# Design review: a minibinder against DNA-directed RNA polymerase III subunit RPC3-like isoform X1

Target sequence: MKRYLEMKQIEDLSVMLPKDAKEYTYKMLQENFITVQEIPRTPDHAPSRTFYLFHVDLVQLCRSLLDRCYKVMFNSICHREFINREHKRLLEKKQRVEAITATLQQSGADSTQIQEVEDMISPPEHAQLERVKQNTNKLEHSEIQLDETIFTLSMWLKAIGEK

Starting binder: MSEEEKELILFLALLKAIPKAIAILIQIEIYNDGFFDDDDDFDDVDDLLDDFIELFDEDTQSFLRILTAFLRDEIKEEIKKQRRRNRR

Predicted complex (target, then binder):
């Protein structure tokens, strides 16, 4: 289905200042995202431009961006899993130390006993754990942003009847 | 409200979201290169945008160059927002 609107309709429906709506529409026309189709009035009218236009092929853009988002999401998840796998023994060691510490705290151990257990992880190992945490936190943050972006693009495609 | 009016409203809402989507993809794909990167020294957002466009096929590249020319300032602002968020 072709969708076309007059400039007045674009201004009214966009809820933009008329100047801004015109500028954006003309930029889209100038950059070939939309086209002008002149609809002649009756033959006895002076030539006038009333216009419009074809729909913009934002479906193609939206699908391309969505495909890229899925690829990047997959790569991010795989990368986060790879990092966790590369440091599996260290992460398991930290989990064991945390479990022992929690048990000692619950049994009323003093801070000296708790510190001795926490010192089982060496300073180089602490540095590596922090680096792994920073890496995986950045990947998880990106995955959340991608998920929101995927949702927005997918909703738009569904709303216009595309898959 | 008619179906054409709903489509226009969705179209304009998506155009507000496109610069943000592009900025997020640039931050993840180009700036981080799929790996953790703690050095954020890129100063030229136009180079980042060019690198992003090169990821797509040729027909999509032509379309993106036209669209991003229109939205250039909005995309630059969203990239700056993403870089600030990632430094934390």
């Amino acid at each position: 289905m072709k969708r076309y609107l007059e400039m007045k309709q674009i201004e009214d429906l966009s809820v933009m200042l008329p100047k801004d709506a015109k500028e954006y529409t003309y930029k889209m026309l100038q950059e070939n995202f939309i086209t002008v189709q002149e609809i002649p009035r009756t033959p006895d009218h002076a030539p006038s431009r009333t216009f419009y236009l074809f729909h913009v092929d934002l479906v193609q853009l939206c699908r391309s961006l969505l495909d890229r988002c899925y690829k990047v999401m997959f790569n991010s998840i795989c990368h986060r899993e790879f990092i966790n796998r590369e440091h599996k023994r260290l992460l398991e060691k930290k989990q064991r130390v945390e479990a022992i510490t929690a048990t000692l705290q619950q049994s009323g151990a003093d801070s000296t006993q708790i510190q001795e257990v926490e010192d089982m992880i060496s300073p180089p190992e602490h540095a590596q754990l922090e680096r792994v945490k920073q890496n995986t936190n950045k990947l998880e943050h990106s995955e959340i942003q991608l998920d929101e972006t995927i949702f927005t693009l997918s909703m738009w495609l569904k709303a216009i009847g595309e898959k | 409200m008619s179906e054409e009016e709903k489509e226009l409203i969705l179209f304009l809402a998506l155009l507000k979201a496109i610069p943000k989507a592009i900025a997020i993809l640039i931050q993840i794909e180009i700036y981080n290169d799929g790996f953790f990167d703690d050095d954020d020294d890129f100063d030229d957002v136009d180079d980042l945008l060019d690198d992003f466009i090169e990821l797509f096929d040729e027909d999509t590249q032509s379309f993106l160059r036209i669209l991003t020319a229109f939205l250039r300032d909005e995309i630059k602002e969203e990239i700056k927002k993403q870089r600030r968020r990632n430094r934390r």

All structures and outcomes here are computed rather than measured, with each effect judged by comparing predicted interfaces.

## Helix 1 and the binder's loops

Binding to the target under E7Q/L25F is predicted to be impaired, so the starting design remains the baseline. Binder Glu7 forms a salt bridge with target Arg3, while binder Leu25 rests against target Arg68, Cys69 and Val72. The candidate cannot be placed reliably, so lost charge pairing and crowding by the ring are only possible explanations.

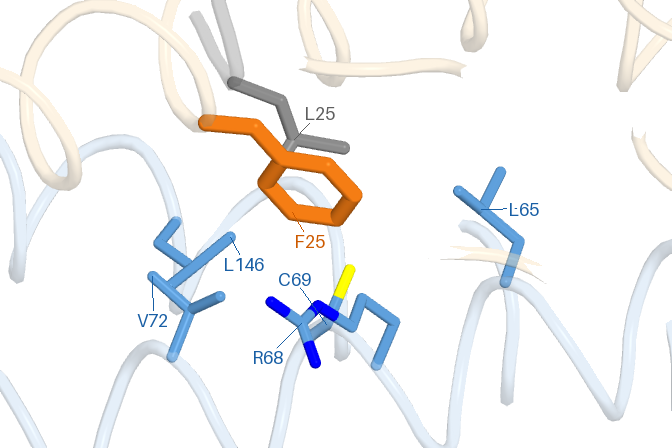
L25F near target Arg68, Cys69 and Val72, with the old side chain gray, the new one orange and target residues blue. Dashes in these pictures mark polar contacts in a single prediction; the description keeps to bonds found in a majority of the models.

According to the structural model, I18K/L64F greatly decreases binding. Binder Ile18 and Leu64, on helices 1 and 3, both graze target Leu61. No dependable pose emerges, but a charged lysine or a bulky ring may disturb packing in this nonpolar region.

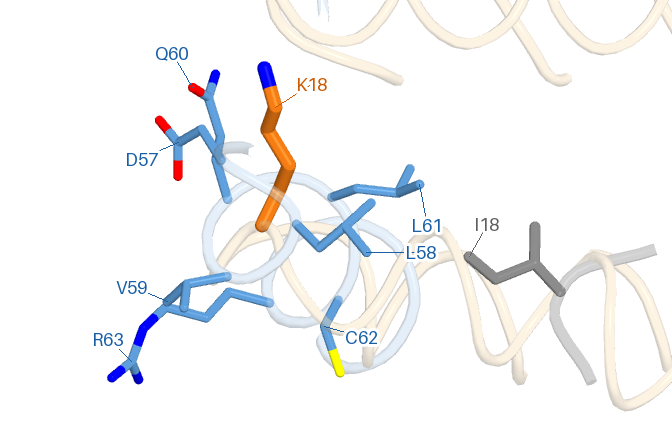
I18K laid onto the baseline pose, beside target Asp57 through Arg63.

Predicted affinity for I28L/D37Y is improved, and this candidate becomes the baseline. Binder Leu28 meets target Val72, Ser142 and Leu146, as isoleucine did, and loop position 37 makes no lasting contact with either side chain. Binder Thr60 gains a hydrogen bond to target Ser64, but contacts at the edited positions do not explain the gain.

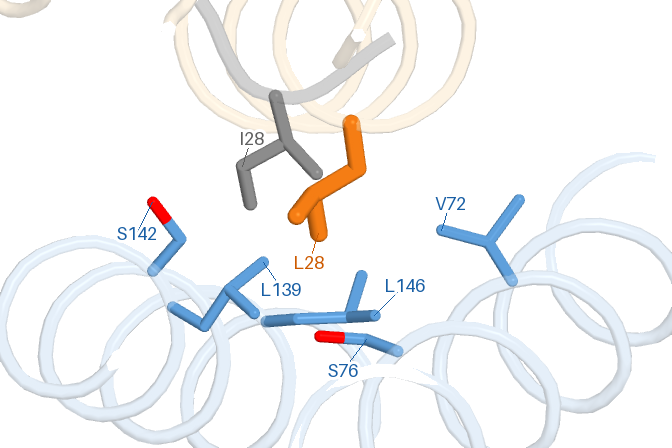
I28L among target Val72, Ser142 and Leu146.

Modelled binding under F36L/F56I is severely impaired. In the baseline's loops, Phe36 brushes target Lys138 and Phe56 lies against target Ser64, Leu65 and Arg68. The candidate's placement is uncertain. Both replacements remain hydrophobic, suggesting that ring size or shape matters in at least one loop.

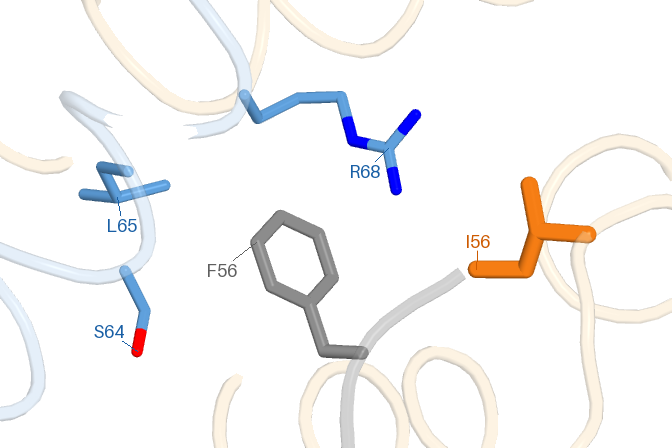
F56I laid onto the baseline pose, with target Ser64, Leu65 and Arg68.

In the model, A21E/Q82T decreases binding. Binder Glu21 turns alanine's marginal contact with target Thr149 into a hydrogen bond, while shortening binder Gln82 removes one to target Gln145. The pose shifts, and binder Lys20 loses its salt bridge to target Glu148. The new bond apparently does not offset the losses.

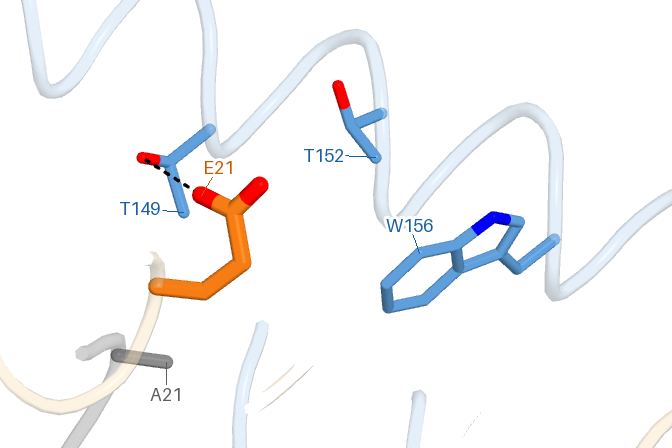
A21E with target Thr149, Thr152 and Trp156.

Expected affinity for I9A/L28P is badly compromised. Binder Ile9 has no consistent partner in this baseline, whereas Leu28 sits against target Val72, Ser142 and Leu146. Proline could both strip that packing and distort helix 1, although the candidate yields no trustworthy pose and neither edit is tested alone.

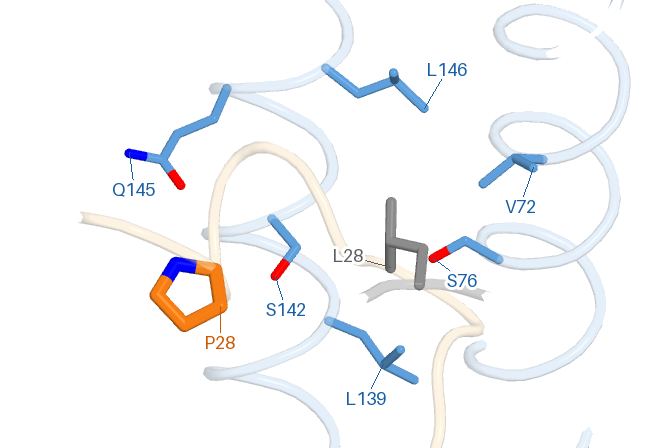
L28P laid onto the baseline pose, near target Val72, Ser142 and Leu146.

## Helix 3 and the start of helix 1

Binding under S62E/R85E is predicted to improve, and both edits join the baseline. Binder position 62 has no steady partner before or after. Binder Arg85 skims target Gln145, and its replacement skims target His141 as well. The added negative charge may help, but these faint contacts leave the result unexplained.

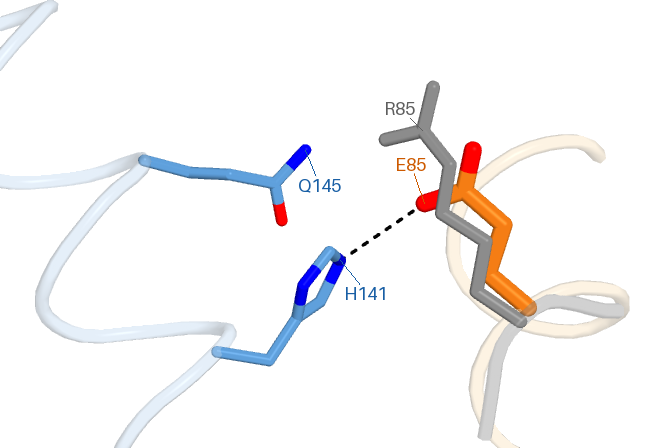
R85E beside target His141 and Gln145.

The structural model has L64V/L67F decreasing binding. Binder Val64 largely withdraws from target Leu61, while binder Phe67 keeps leucine's contacts with target Phe33 and Leu61 and adds target Leu58. Binder Phe11 meanwhile loses target Phe33. Extra bulk at one position seemingly fails to compensate for less at its neighbour.

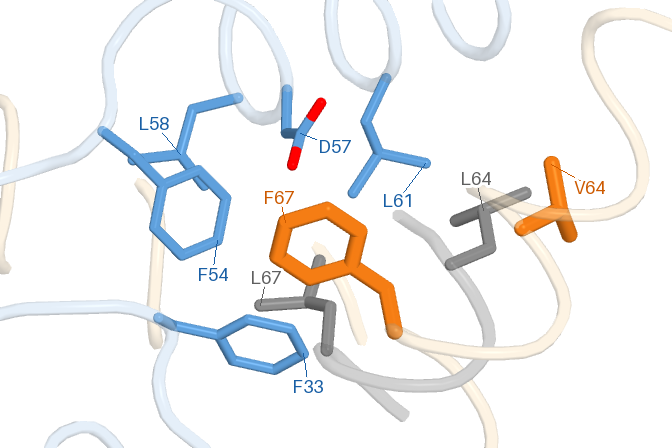
L64V/L67F with target Phe33, Leu58 and Leu61.

Computed affinity for L8H/F56D is heavily compromised. Binder position 8 lets go of target Asp12 and Leu13, binder position 56 leaves target Ser64, Leu65 and Arg68, and the pose moves. Aspartate forms no salt bridge with that arginine. Replacing nonpolar packing surfaces with polar groups is a likely cause.

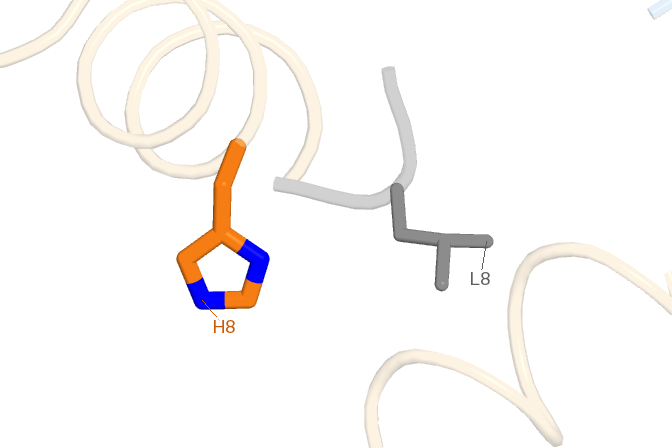
L8H, with the baseline binder laid onto the candidate's pose.

Predicted binding under E7A/I9A is strongly impaired. Binder position 7 gives up faint contacts with target Met1 and Lys2. Binder Ile9 lies against target Met16 in this baseline, whereas Ala9 meets target Leu13, and binder Leu12 loses target Leu17. The smaller side chains may seat helix 1 less well.

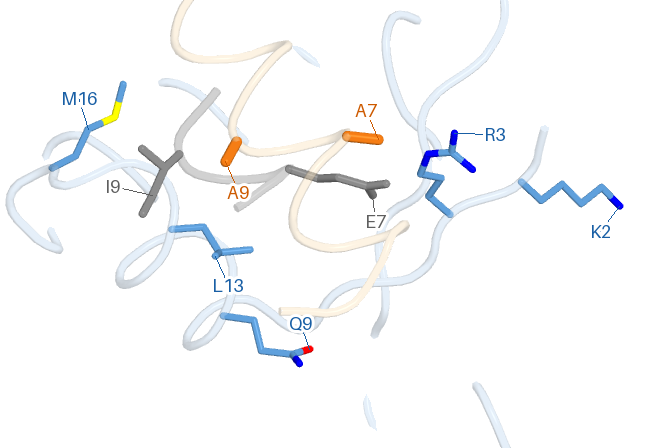
E7A/I9A near target Lys2, Leu13 and Met16.

According to the model, L10G/F70E increases binding, and the pair is carried forward. Binder Leu10 has a backbone hydrogen bond to target Trp156 and leans on it and target Ala159; glycine only grazes the tryptophan. Binder Phe70 spans target Tyr24, Lys27, Met28, Glu31 and Phe33; glutamate keeps just the last two, bringing like charges together. These losses do not explain the gain, which may reflect new contacts elsewhere, including binder Asn32 with target Ser76 and binder Phe63 with target Leu58.

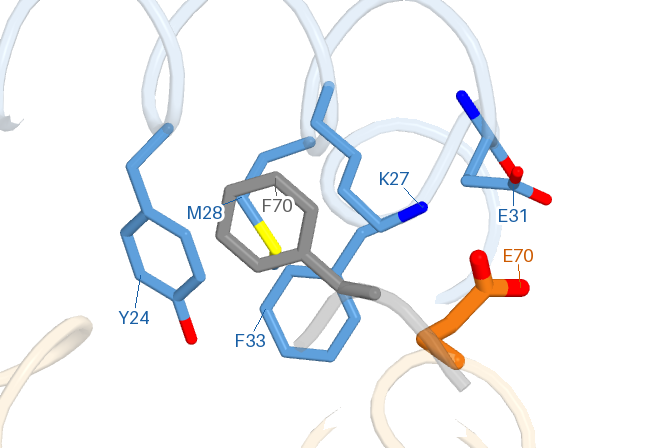
F70E with target Tyr24, Lys27, Met28, Glu31 and Phe33.

## Around target His79 and Lys138

Modelled affinity for F36S/L55D is compromised. Binder Phe36 now nestles among target His79, Asn135, Lys138 and Leu139, and serine holds none of them. Binder Asp55, on helix 2, exchanges leucine's packing against target Arg68 for a salt bridge, and the pose shifts. Charge pairing appears insufficient to replace the lost packing.

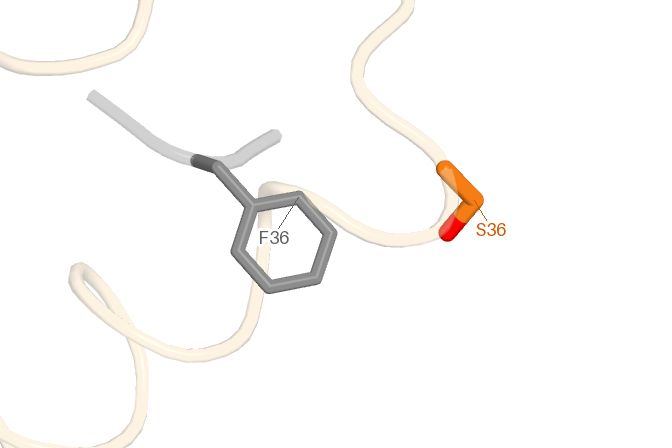
F36S, with the baseline binder overlaid on the candidate's pose.

Binding under L8P/Y31V is computed to be impaired. Binder Leu8 contacts target Leu5, Ile10 and Leu13, whereas proline, in a shifted pose, only brushes target Ala159. Binder Val31 loses tyrosine's packing against target Lys138 and Leu139 and the backbone hydrogen bond to target His79. Either edit could loosen its end of helix 1.

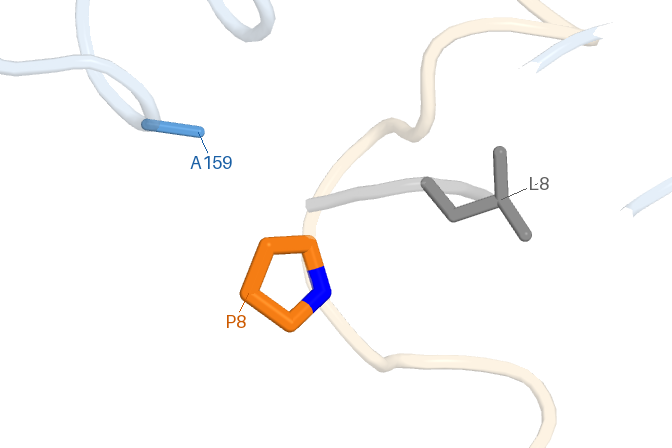
L8P near target Ala159, with the baseline binder laid onto the candidate's pose.

The model indicates that F36Y/E70F sharply decreases binding. Binder Tyr36 retains target Asn135 and Lys138 but loses His79 and Leu139, perhaps because its hydroxyl fits poorly. Binder Phe70 recovers its earlier contacts, so broader packing there does not ensure a better prediction. The two effects cannot be separated.

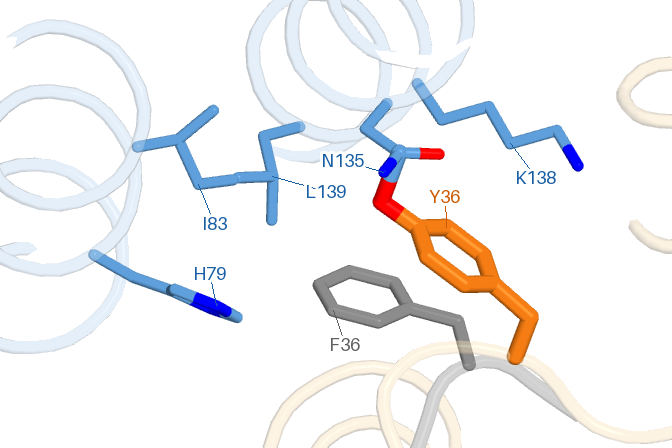
F36Y among target His79, Asn135, Lys138 and Leu139.

## The first half of helix 1

Predicted affinity for E4S/F52M is severely compromised. Binder Ser4 settles against target Arg3, replacing glutamate's glancing contacts with target Lys2, Gln9 and Leu13. Binder Met52 loses the ring's light touch on target Leu65. These small changes hardly explain the drop, though binder Leu8 and Phe63 also lose contacts, suggesting an indirect effect.

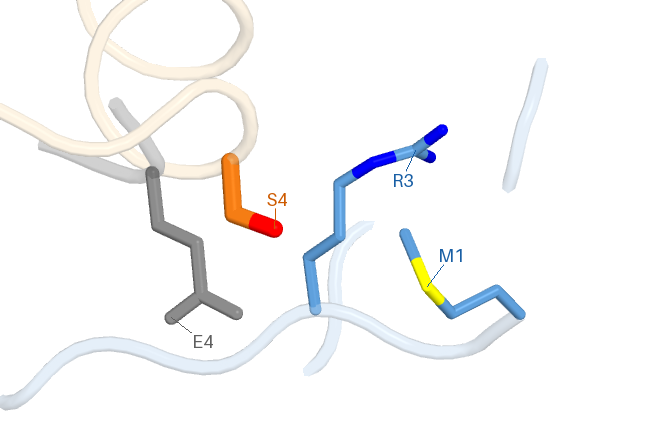
E4S near target Met1 and Arg3, with the baseline binder laid onto the candidate's pose.

Binding under E7A/L12T is predicted to be roughly preserved, and the baseline stays. Binder Ala7 sheds faint contacts with target Met1, Lys2 and Arg3. Binder Thr12 gives up leucine's contact with target Leu17 and just reaches target Ser14. Tolerance of E7A here points toward I9A in the earlier E7A/I9A loss, although the baselines differ.

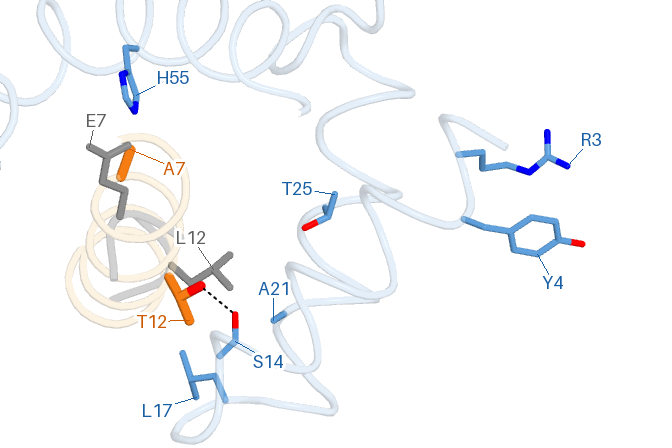
E7A/L12T with target Arg3, Ser14 and Leu17.

According to the structural model, E5Q/K20N greatly decreases binding. Binder position 5 loses target Leu13, and binder Asn20 keeps neither lysine's hydrogen bond to target Gln145 nor its salt bridge to target Glu148. The binder adopts a different pose. Lysine's reach and charge plausibly help orient it, though E5Q may contribute.

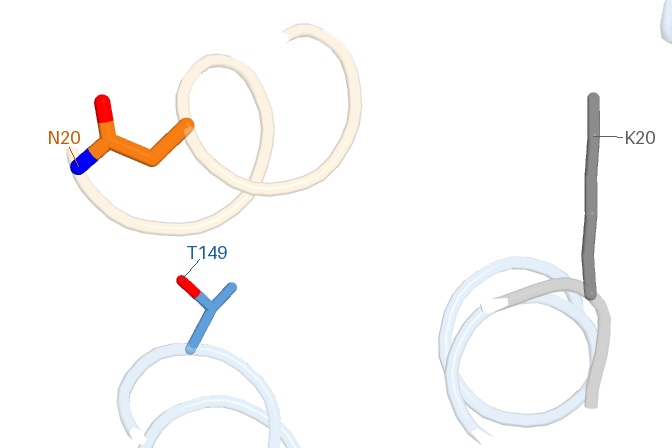
K20N near target Thr149, with the baseline binder laid onto the candidate's pose.

## The whole interface

The best design carries L10G/I28L/D37Y/S62E/F70E/R85E. It is predicted to bind far better than the start, with a confidently modelled interface.

Final binder: MSEEEKELIGFLALLKAIPKAIAILIQLEIYNDGFFYDDDDFDDVDDLLDDFIELFDEDTQEFLRILTAELRDEIKEEIKKQRRENRR

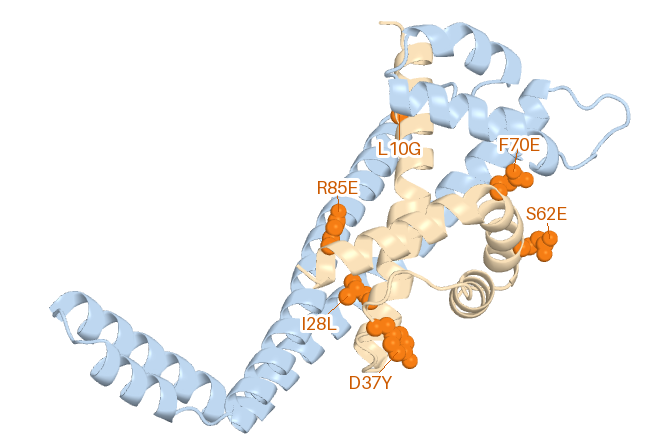
The final complex, with the target pale blue, the binder pale orange and side chains that differ from the start as orange spheres.

The predictions favor a long, largely nonpolar face on helix 1. Binder Leu8 covers target Leu5, Ile10 and Leu13; binder Phe11, Leu14 and Leu15 reach target Leu58, Trp156 and Tyr24; and binder Leu25 and Leu28 share target Val72 and Leu146. Salt bridges flank this face, from binder Lys16, Lys20 and Glu29 to target Asp20, Glu148 and Arg68 respectively.

They also favor aromatic rings at binder Tyr31 and Phe36, beside target His79, Lys138 and Leu139, and at binder Phe56, beside target Leu65 and Arg68. On helix 3, hydrophobic Phe63, Leu64 and Leu67 cover the patch around target Phe33 and Leu61, while binder positions 62, 70 and 85 accept glutamate.

Because the edits come in pairs, advice on single binder positions is an inference. The predictions argue against proline in helix 1, added charge at 18 or 21, rings at 25 or 67, and shorter side chains at 9 or 20. They most consistently favor keeping phenylalanine at 36 and 56, where every candidate with a smaller or more polar replacement fares worse.